A single tryptophan, set on a strand, stands out in a site otherwise lined with phenylalanines, tyrosines, aliphatic side chains and charged loops. The site belongs to our target, an N-acetyltransferase domain-containing protein, and the binder is a 72-residue minibinder. Nothing here is measured in an experiment: structures and binding outcomes alike are computational predictions.

Target sequence: MKIVKIYEYEINGQLETKLRQLLVECFTDVYPKDRIYFKQLPHFRFIVIDDTNQLVGHVGLDYRVMNLNGKPIRVLGIIDLCVSKNKRSQGIGSLLLSEINDFCEGKLVDFLLLFADNKKLYLNAGFKSVNNECKWLKIDDENQSTYGIGHEKINELMIKEVGNIKWENGKLDLLGYLY

Starting binder sequence: MTLEERYMAWLEERYGGKVLSEEEMEAALADFMAENGVSEADADALEATGRRYRRKARKKKEPWKQFNDADD

Predicted structure:
């Protein structure tokens, strides 16, 4: 098993095809069949390649400023983390989360942030649920167009403190699309 | 039909595409397992099916919350 970091604009057609297949397999019935993102491209990805050169794991990363209670924070967003069906329960998801955590050491990242329906993997990796009132840019994922600003508590929000500041309750402006 | 296909069909019949909370998904799984004599050994596979149901329901009702989560 090896983890490869790849910038979004370095993905070639062969890798794009493999990513499309993995994402459709993992996010059955909902993932677009003709692209490798829902709403917007991540900045870069970590992918997992097994010893037979098969793509078996994926996560997208988005580095942005968000506004927490009027203060800018630097967030590394975690998007589309998934593991091939035939390689599950082998710790590949935990491996990816550990790689992201190690990637943040010594870097200008205050928080890891994601939205999760199934929280078990992320709780085990040191994430916590928070209940901030979120503000975000609504994007139509069929046509990639804006259609409004969202304002809501999102129960699926989870964060991990990876810098020197503490997470605070209150208002979170994502300054962009919802992950 | 596999067990997962039976659970998906049961969820769709019982909840009609409603977006269920985490707590409601847990209760639904427990109800299905009790009603169908399903052991705890199969619970992990059915949890993945429940997440698939929730993603499908959310795409229709709350498309702005299409969260991309890991399958274990």
């Amino acid at each position: 098993m090896k983890i490869v970091k790849i910038y979004e604009y370095e993905i070639n057609g062969q890798l794009e095809t493999k990513l499309r297949q993995l994402l459709v397999e993992c996010f059955t019935d909902v993932y677009p069949k003709d692209r490798i993102y829902f709403k917007q491209l991540p900045h870069f990805r970590f992918i997992v390649i097994d010893d037979t050169n098969q793509l078996v794991g994926h996560v997208g990363l988005d580095y942005r400023v968000m506004n927490l209670n009027g203060k800018p924070i630097r967030v590394l967003g975690i998007i589309d983390l998934c593991v091939s069906k035939n390689k599950r329960s082998q710790g590949i998801g935990s491996l990816l989360l550990s790689e992201i955590n190690d990637f943040c050491e010594g870097k200008l990242v205050d928080f890891l942030l994601l939205f999760a329906d199934n929280k078990k993997l992320y709780l085990n990796a040191g994430f916590k649920s928070v209940n901030n009132e979120c503000k975000w840019l609504k994007i139509d994922d069929e046509n990639q167009s804006t259609y409004g600003i969202g304002h809501e508590k999102i129960n699926e929000l989870m964060i991990k403190e990876v810098g020197n500041i503490k997470w605070e309750n209150g208002k979170l402006d994502l300054l962009g699309y919802l992950y | 039909m596999t067990l997962e296909e039976r659970y998906m069909a049961w969820l769709e019949e019982r909840y009609g595409g409603k977006v269920l909370s985490e707590e409601e998904m847990e209760a639904a799984l427990a109800d299905f397992m009790a009603e169908n004599g399903v052991s705890e050994a199969d619970a992990d596979a059915l949890e993945a099916t429940g997440r698939r149901y929730r993603r499908k329901a959310r795409k229709k009702k709350e498309p702005w919350k299409q969260f991309n989560d890991a399958d274990d």

Each candidate is built on, and compared with, the parent sequence, meaning the best design so far. The starting binder has no reliable placement on the target.

The first candidate carries R55→E/K65→Q/Q66→H/F67→H and underperforms the start in silico. Binder position 55 lies in helix 3, and the others are in the C-terminal tail. Neither sequence docks convincingly, so there are no trustworthy contacts to explain the difference, and the substitutions are dropped.

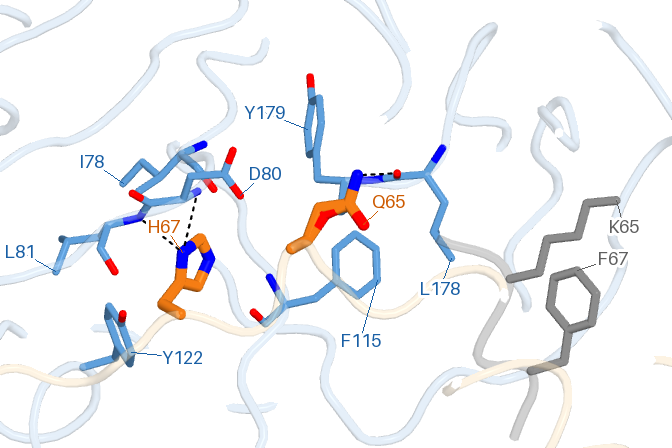
Binder F67→H and K65→Q near target I78, D80, F115 and Y122, with the old binder laid onto the new pose, old side chains gray, new ones orange and target residues blue. Throughout, dashed lines are the polar contacts of just the one model drawn; the text goes by what most predictions agree on, which may be fewer bonds.

With R52→P, in helix 3, the binder also underperforms. Proline generally disrupts a helix, which may be the cause, but the binding mode remains undefined and the parent sequence stays.

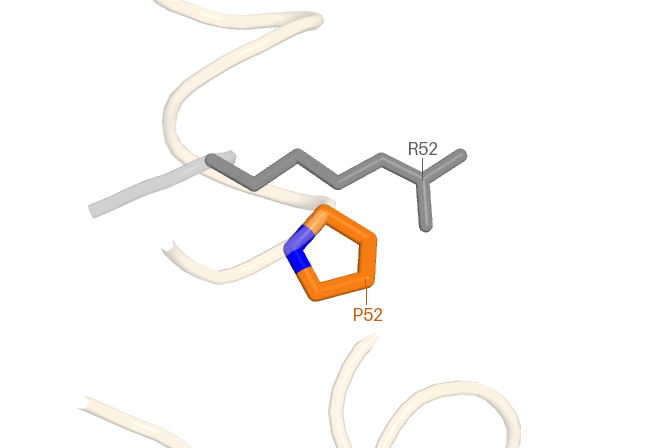
Binder R52→P, with the old binder laid onto the new pose and no target residue near enough to draw.

K59→I, further along that helix, likewise underperforms and is set aside. It trades a flexible cation for a branched hydrophobe, but with placement still uncertain, no contact can be blamed.

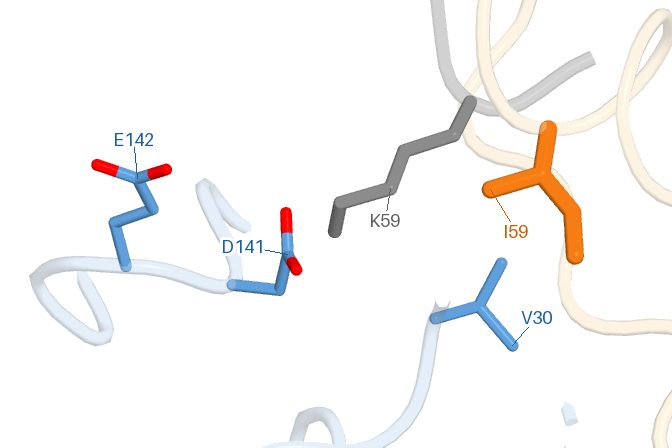
Binder K59→I with target V30, D141 and E142.

The tail pair N68→F/D71→E outperforms the start in silico, and a defined complex appears. Binder F68 nestles against target F27, V30, Y31, F38 and D80, making a main-chain hydrogen bond with D80, while binder E71 only grazes target V83 and R88. A phenyl ring suits such an aromatic pocket, so F68 looks the likelier contributor, although this candidate does not separate the two. Both enter the parent sequence.

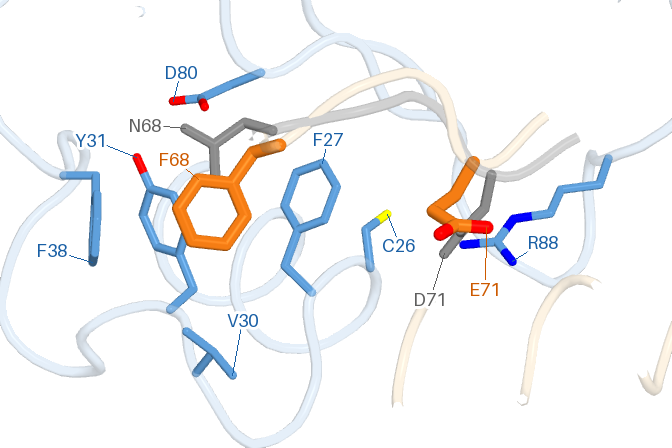
Binder N68→F/D71→E with target F27, V30, Y31, F38, D80 and R88.

R51→Y, in helix 3, underperforms by a wide margin. Binder R51 rests against target D117 and N118; with tyrosine there, the whole binder loses its reliable placement. Perhaps the complex at this stage depends on a flexible, positive side chain beside that acidic loop. The arginine stays.

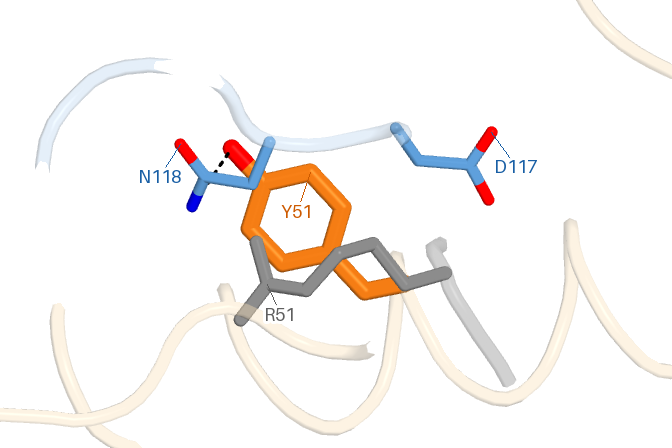
Binder R51→Y beside target D117 and N118.

Next comes Q66→V in the tail, which greatly outperforms the parent sequence in silico. Like the glutamine, the valine lies against target F38, but its backbone now hydrogen-bonds to target K39. Other contacts form too: binder R55 meets target V30, binder K59 meets target F38, and binder K65 meets the target tryptophan, W136. A β-branched residue favors an extended backbone, so valine plausibly organizes the tail while offering the aromatic ring a nonpolar partner. It is carried forward.

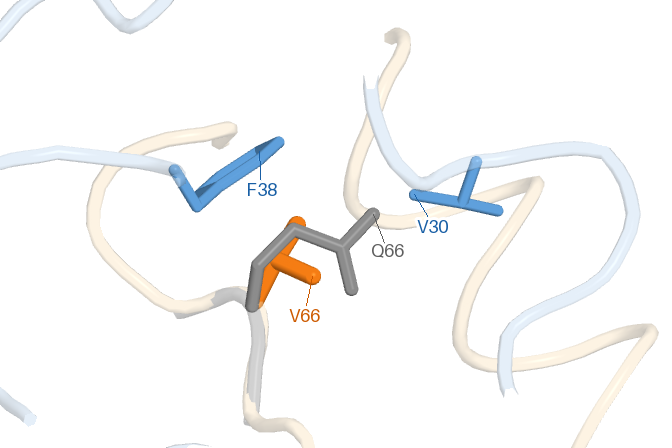
Binder Q66→V with target V30 and F38.

Tried on this new background, R51→Y underperforms again, though less severely. The complex survives, with tyrosine against target D117 and N118 just as arginine was. Binder R55 gains target F27 and binder E71 pairs with target R88, but the hydrogen bond from binder V66 to target K39 goes. Both results fit a preference for positive charge near target D117, and binder R51 is retained.

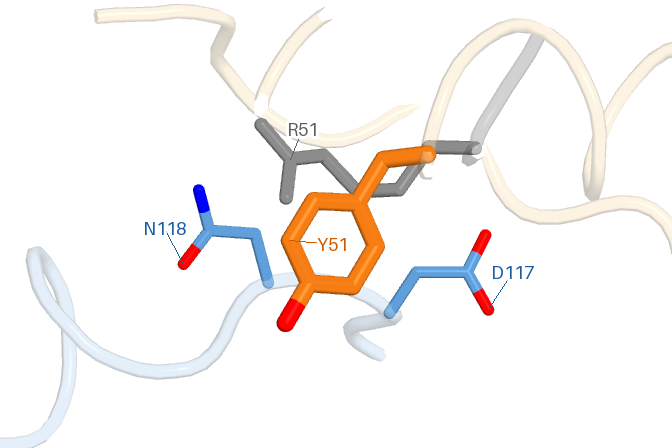
Binder R51→Y and the target residues D117 and N118.

The combination E22→D/K56→I/D69→N/D72→V outperforms in silico and becomes the parent sequence. In the tail, binder D69 had placed its negative charge close to target D117. Neutral N69 removes that conflict, and an amide can donate hydrogen bonds as well as accept them. It bonds to the backbone of target I78 and L81 and to target Y122, while its own main chain pairs with that of target D117 and N118. Binder D72 had only brushed target R88 and S89, whereas V72 settles against target V83, G93 and L121 and makes a main-chain bond with S89.

In helix 2, binder E22 sat near the like-charged target E156, and D22 instead forms a salt bridge with target K119. In helix 3, binder position 56 touches target D29 before and after. The tail changes are chemically persuasive, but the gain belongs to the four substitutions together.

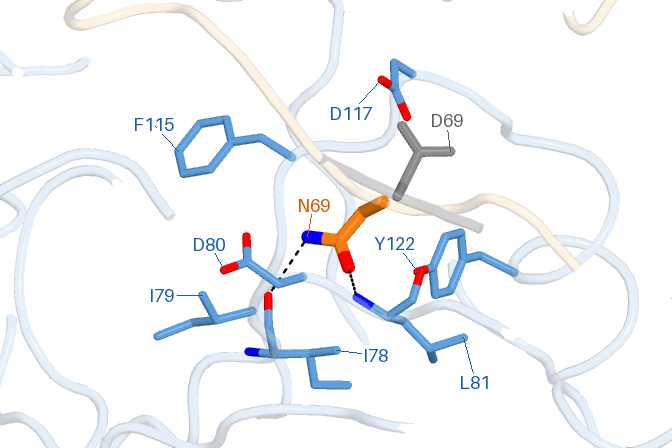
Binder D69→N among target I78, D80, L81, F115, D117 and Y122.

N69→E on its own underperforms heavily and is discarded. The glutamate still reaches the backbone of target D117 and N118, but gives up the bonds to target I78, L81 and Y122 and puts negative charge back beside D117. Binder R54 and R58 now form salt bridges with target D117, and binder K59 with target D141, without making up the loss. This isolates position 69 and suggests that its pocket wants a short, neutral hydrogen-bond donor.

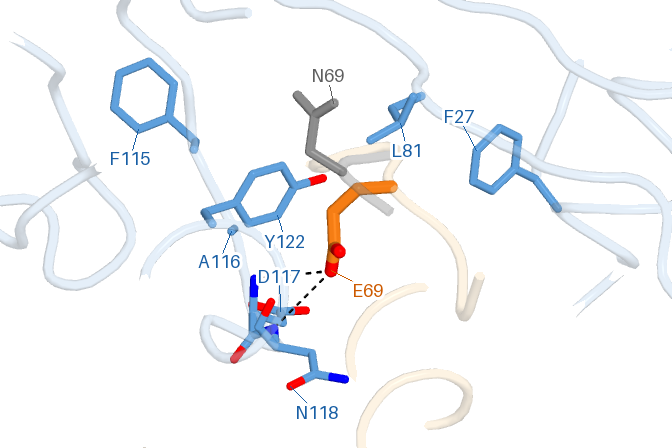
Binder N69→E with target L81, A116, D117, N118 and Y122.

A candidate bearing D44→S/E71→N underperforms the parent sequence, and neither change is kept. Binder position 44, in helix 3, has no lasting contact with the target in either form. Binder E71 lies on target F27 and makes main-chain bonds with target L81 and V83, whereas N71 shifts to target N118 and L121. The lost backbone pairing is the more obvious explanation, though an effect of S44 on the helix cannot be excluded.

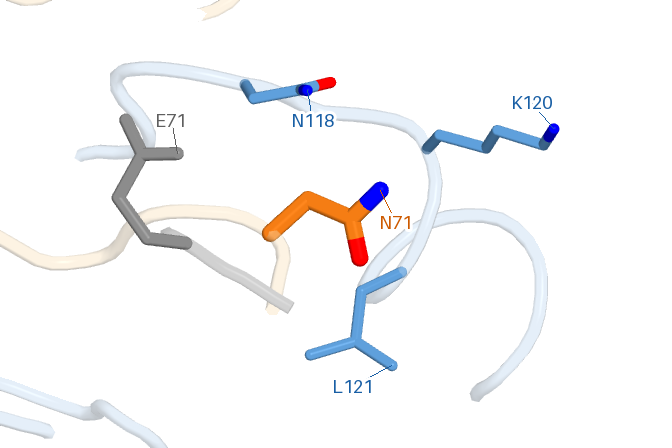
Binder E71→N near target N118, K120 and L121, with the old binder laid onto the new pose.

The reversion I56→K performs about level with the parent sequence. Either side chain leans on target D29, and the lysine gains no salt bridge from it. This suggests that isoleucine contributed little to the earlier four-way gain, although I56 remains in place.

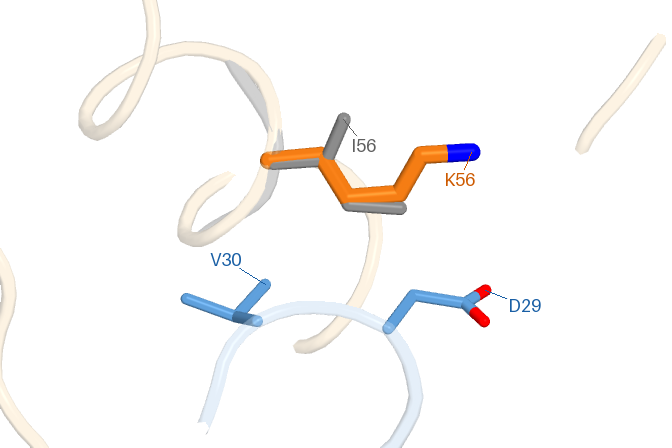
Binder I56→K beside target D29 and V30.

Reverting the pair F68→N/E71→D gives a candidate that underperforms in silico. Binder N68 keeps contact with target F27 and D80 but no longer reaches V30, Y31 or F38 in that pocket. Binder D71 hydrogen-bonds to target N118 in place of the main-chain pairing with target L81 and V83. Either loss could matter, and the parent sequence keeps F68 and E71.

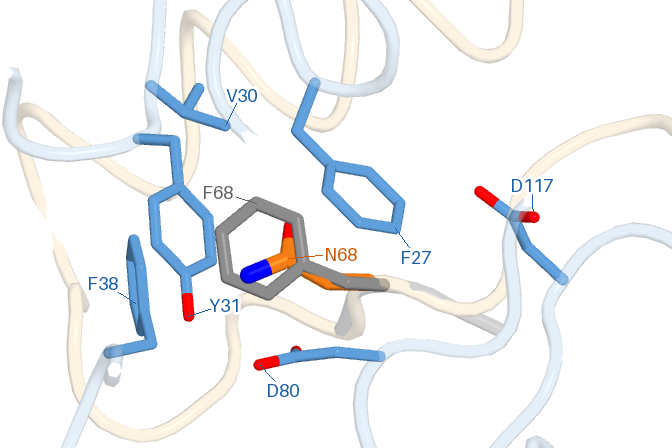
Binder F68→N with target F27, V30, Y31, F38 and D80.

R58→I, in helix 3, leaves predicted performance essentially unchanged and is not adopted. The salt bridge from binder R58 to target E156 disappears, but binder R54, a helical turn away, picks up the same partner and may compensate. The bridge from binder D22 to target K119 is lost as well, so it too seems dispensable.

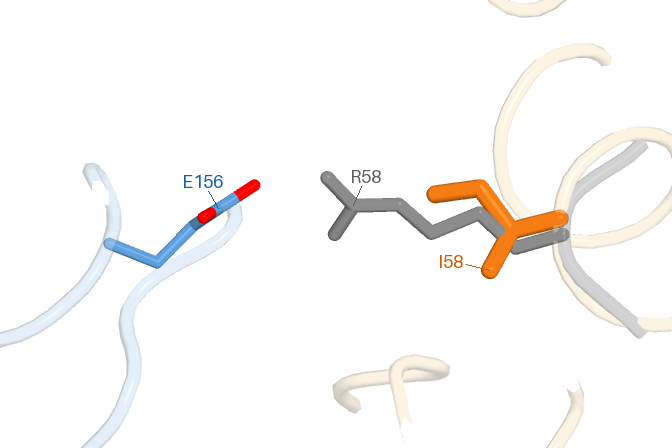
Binder R58→I with target E156.

With D22→E/F68→N/N69→E/V72→D, the binder underperforms by a large margin, and the set is dropped. Binder E22 sits near the acidic target D117 and E156, and binder E69 adds further negative charge beside D117. Binder N68 holds only target F27 and D80. Binder D72 still touches target L121 and bonds to the backbone of target G93, but loses target V83. Charge repulsion and poorer nonpolar packing probably combine, in shares we cannot assign.

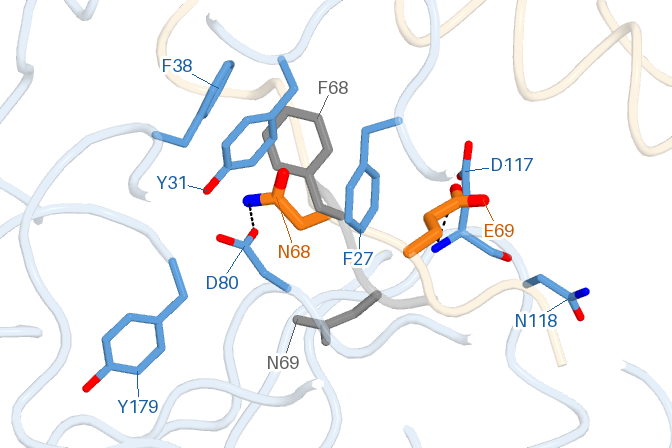
Binder F68→N/N69→E with target F27, Y31, F38, D80, D117 and N118.

I56→K/F68→N underperforms in silico, leaving the parent sequence as it is. Binder position 56 stays on target D29, while N68 again loses target V30, Y31 and F38, along with the main-chain bond to target L81. Because I56→K alone made little difference, the loss points to the missing phenyl ring at binder position 68.

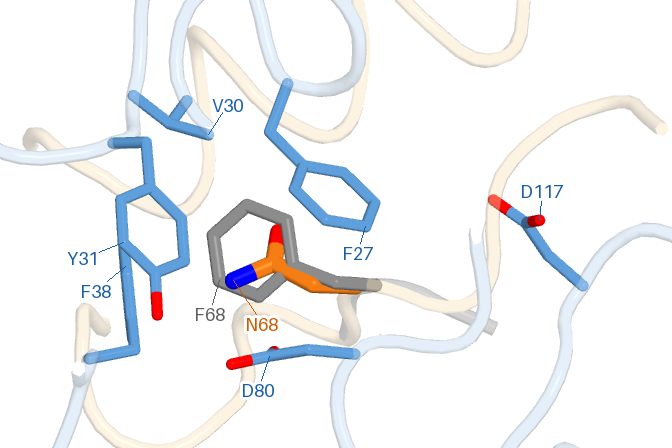
Binder F68→N among target F27, V30, Y31, F38, D80 and D117.

The candidate with E5→D/N69→E underperforms sharply and is not kept. Binder position 5, in helix 1, makes no persistent contact either way. Binder E69 lies against target A116, D117 and Y122, but again lacks the bonds to target I78 and L81 and brings like charges together. The result echoes N69→E alone, making that substitution the probable cause.

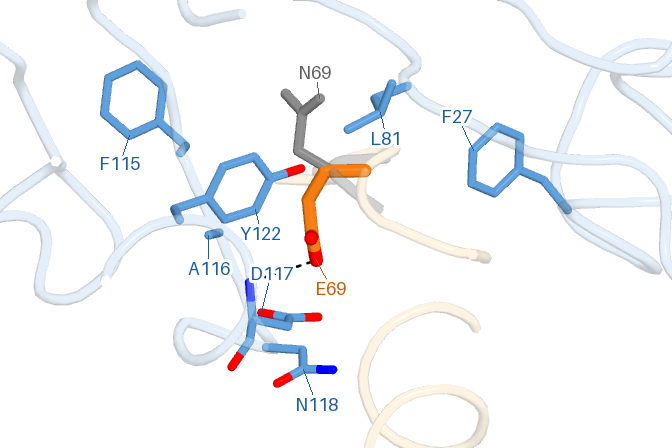
Binder N69→E near target L81, F115, A116, D117 and Y122.

K65→R/V66→F/F68→N/N69→E, all in the tail, strongly underperforms the parent sequence. Binder R65 keeps target W136 and E152 and adds a salt bridge with target E156. Binder F66 keeps target F38 and K39 and adds target V30. Meanwhile, binder N68 touches only target F27 and F38, and binder E69 again crowds the charge of target D117. Earlier candidates suggest that these latter two substitutions could account for the decline, so the merits of R65 and F66 remain open. None is carried forward.

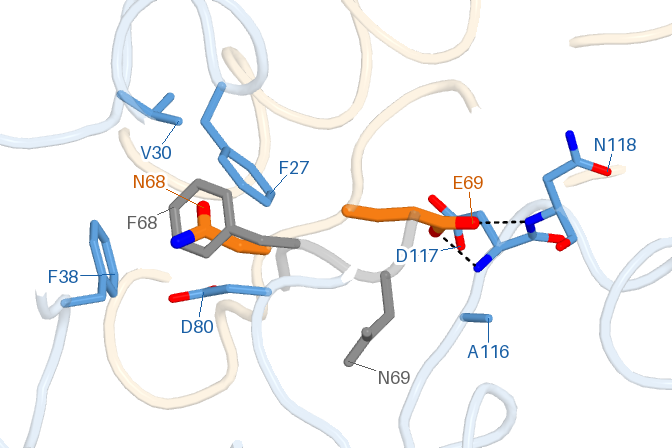
Binder F68→N/N69→E with target F27, V30, F38, D80, A116 and D117.

The best design overall is therefore the start plus E22→D/K56→I/Q66→V/N68→F/D69→N/D71→E/D72→V, and it far outperforms the starting binder in silico.

Final binder sequence: MTLEERYMAWLEERYGGKVLSDEEMEAALADFMAENGVSEADADALEATGRRYRRIARKKKEPWKVFFNAEV

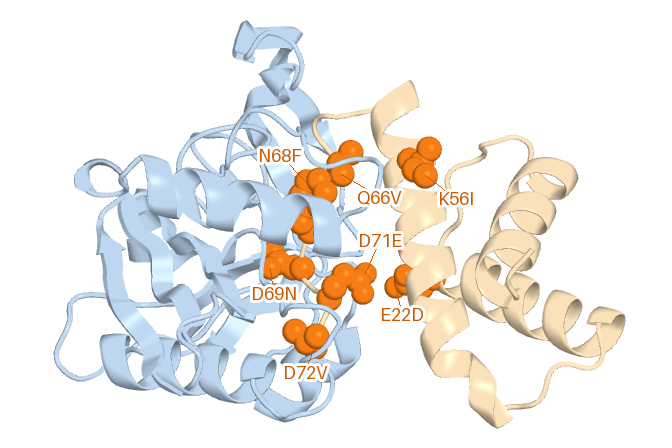
The whole final complex, with the target pale blue, the binder pale orange and the side chains that differ from the start as orange spheres.

What the predictions favor against this target is a tail, binder residues 64 to 72, that combines backbone hydrogen bonds with well-placed nonpolar side chains. The best-supported choices are valine at 66 against target F38, phenylalanine at 68 in the pocket of target F27, V30, Y31 and F38, and asparagine at 69, bonding to the target backbone and Y122. Glutamate at 71, paired through its main chain with target L81 and V83, and a small hydrophobe at 72, against target V83 and L121, also appear favored, though neither is tested alone. In the model, binder W64 and K65 cover target W136, and binder F67 lies against target F115, I154 and L178.

Helix 3 supports the tail by presenting basic residues to the target's acidic loops. Arginine is preferred over tyrosine at binder position 51, while positions 56 and 58 tolerate the changes tried. The predictions disfavor an acid at binder position 69 beside target D117 and a small polar residue in place of the ring at 68, and extra salt bridges from the helix do not rescue a tail that has lost its fit.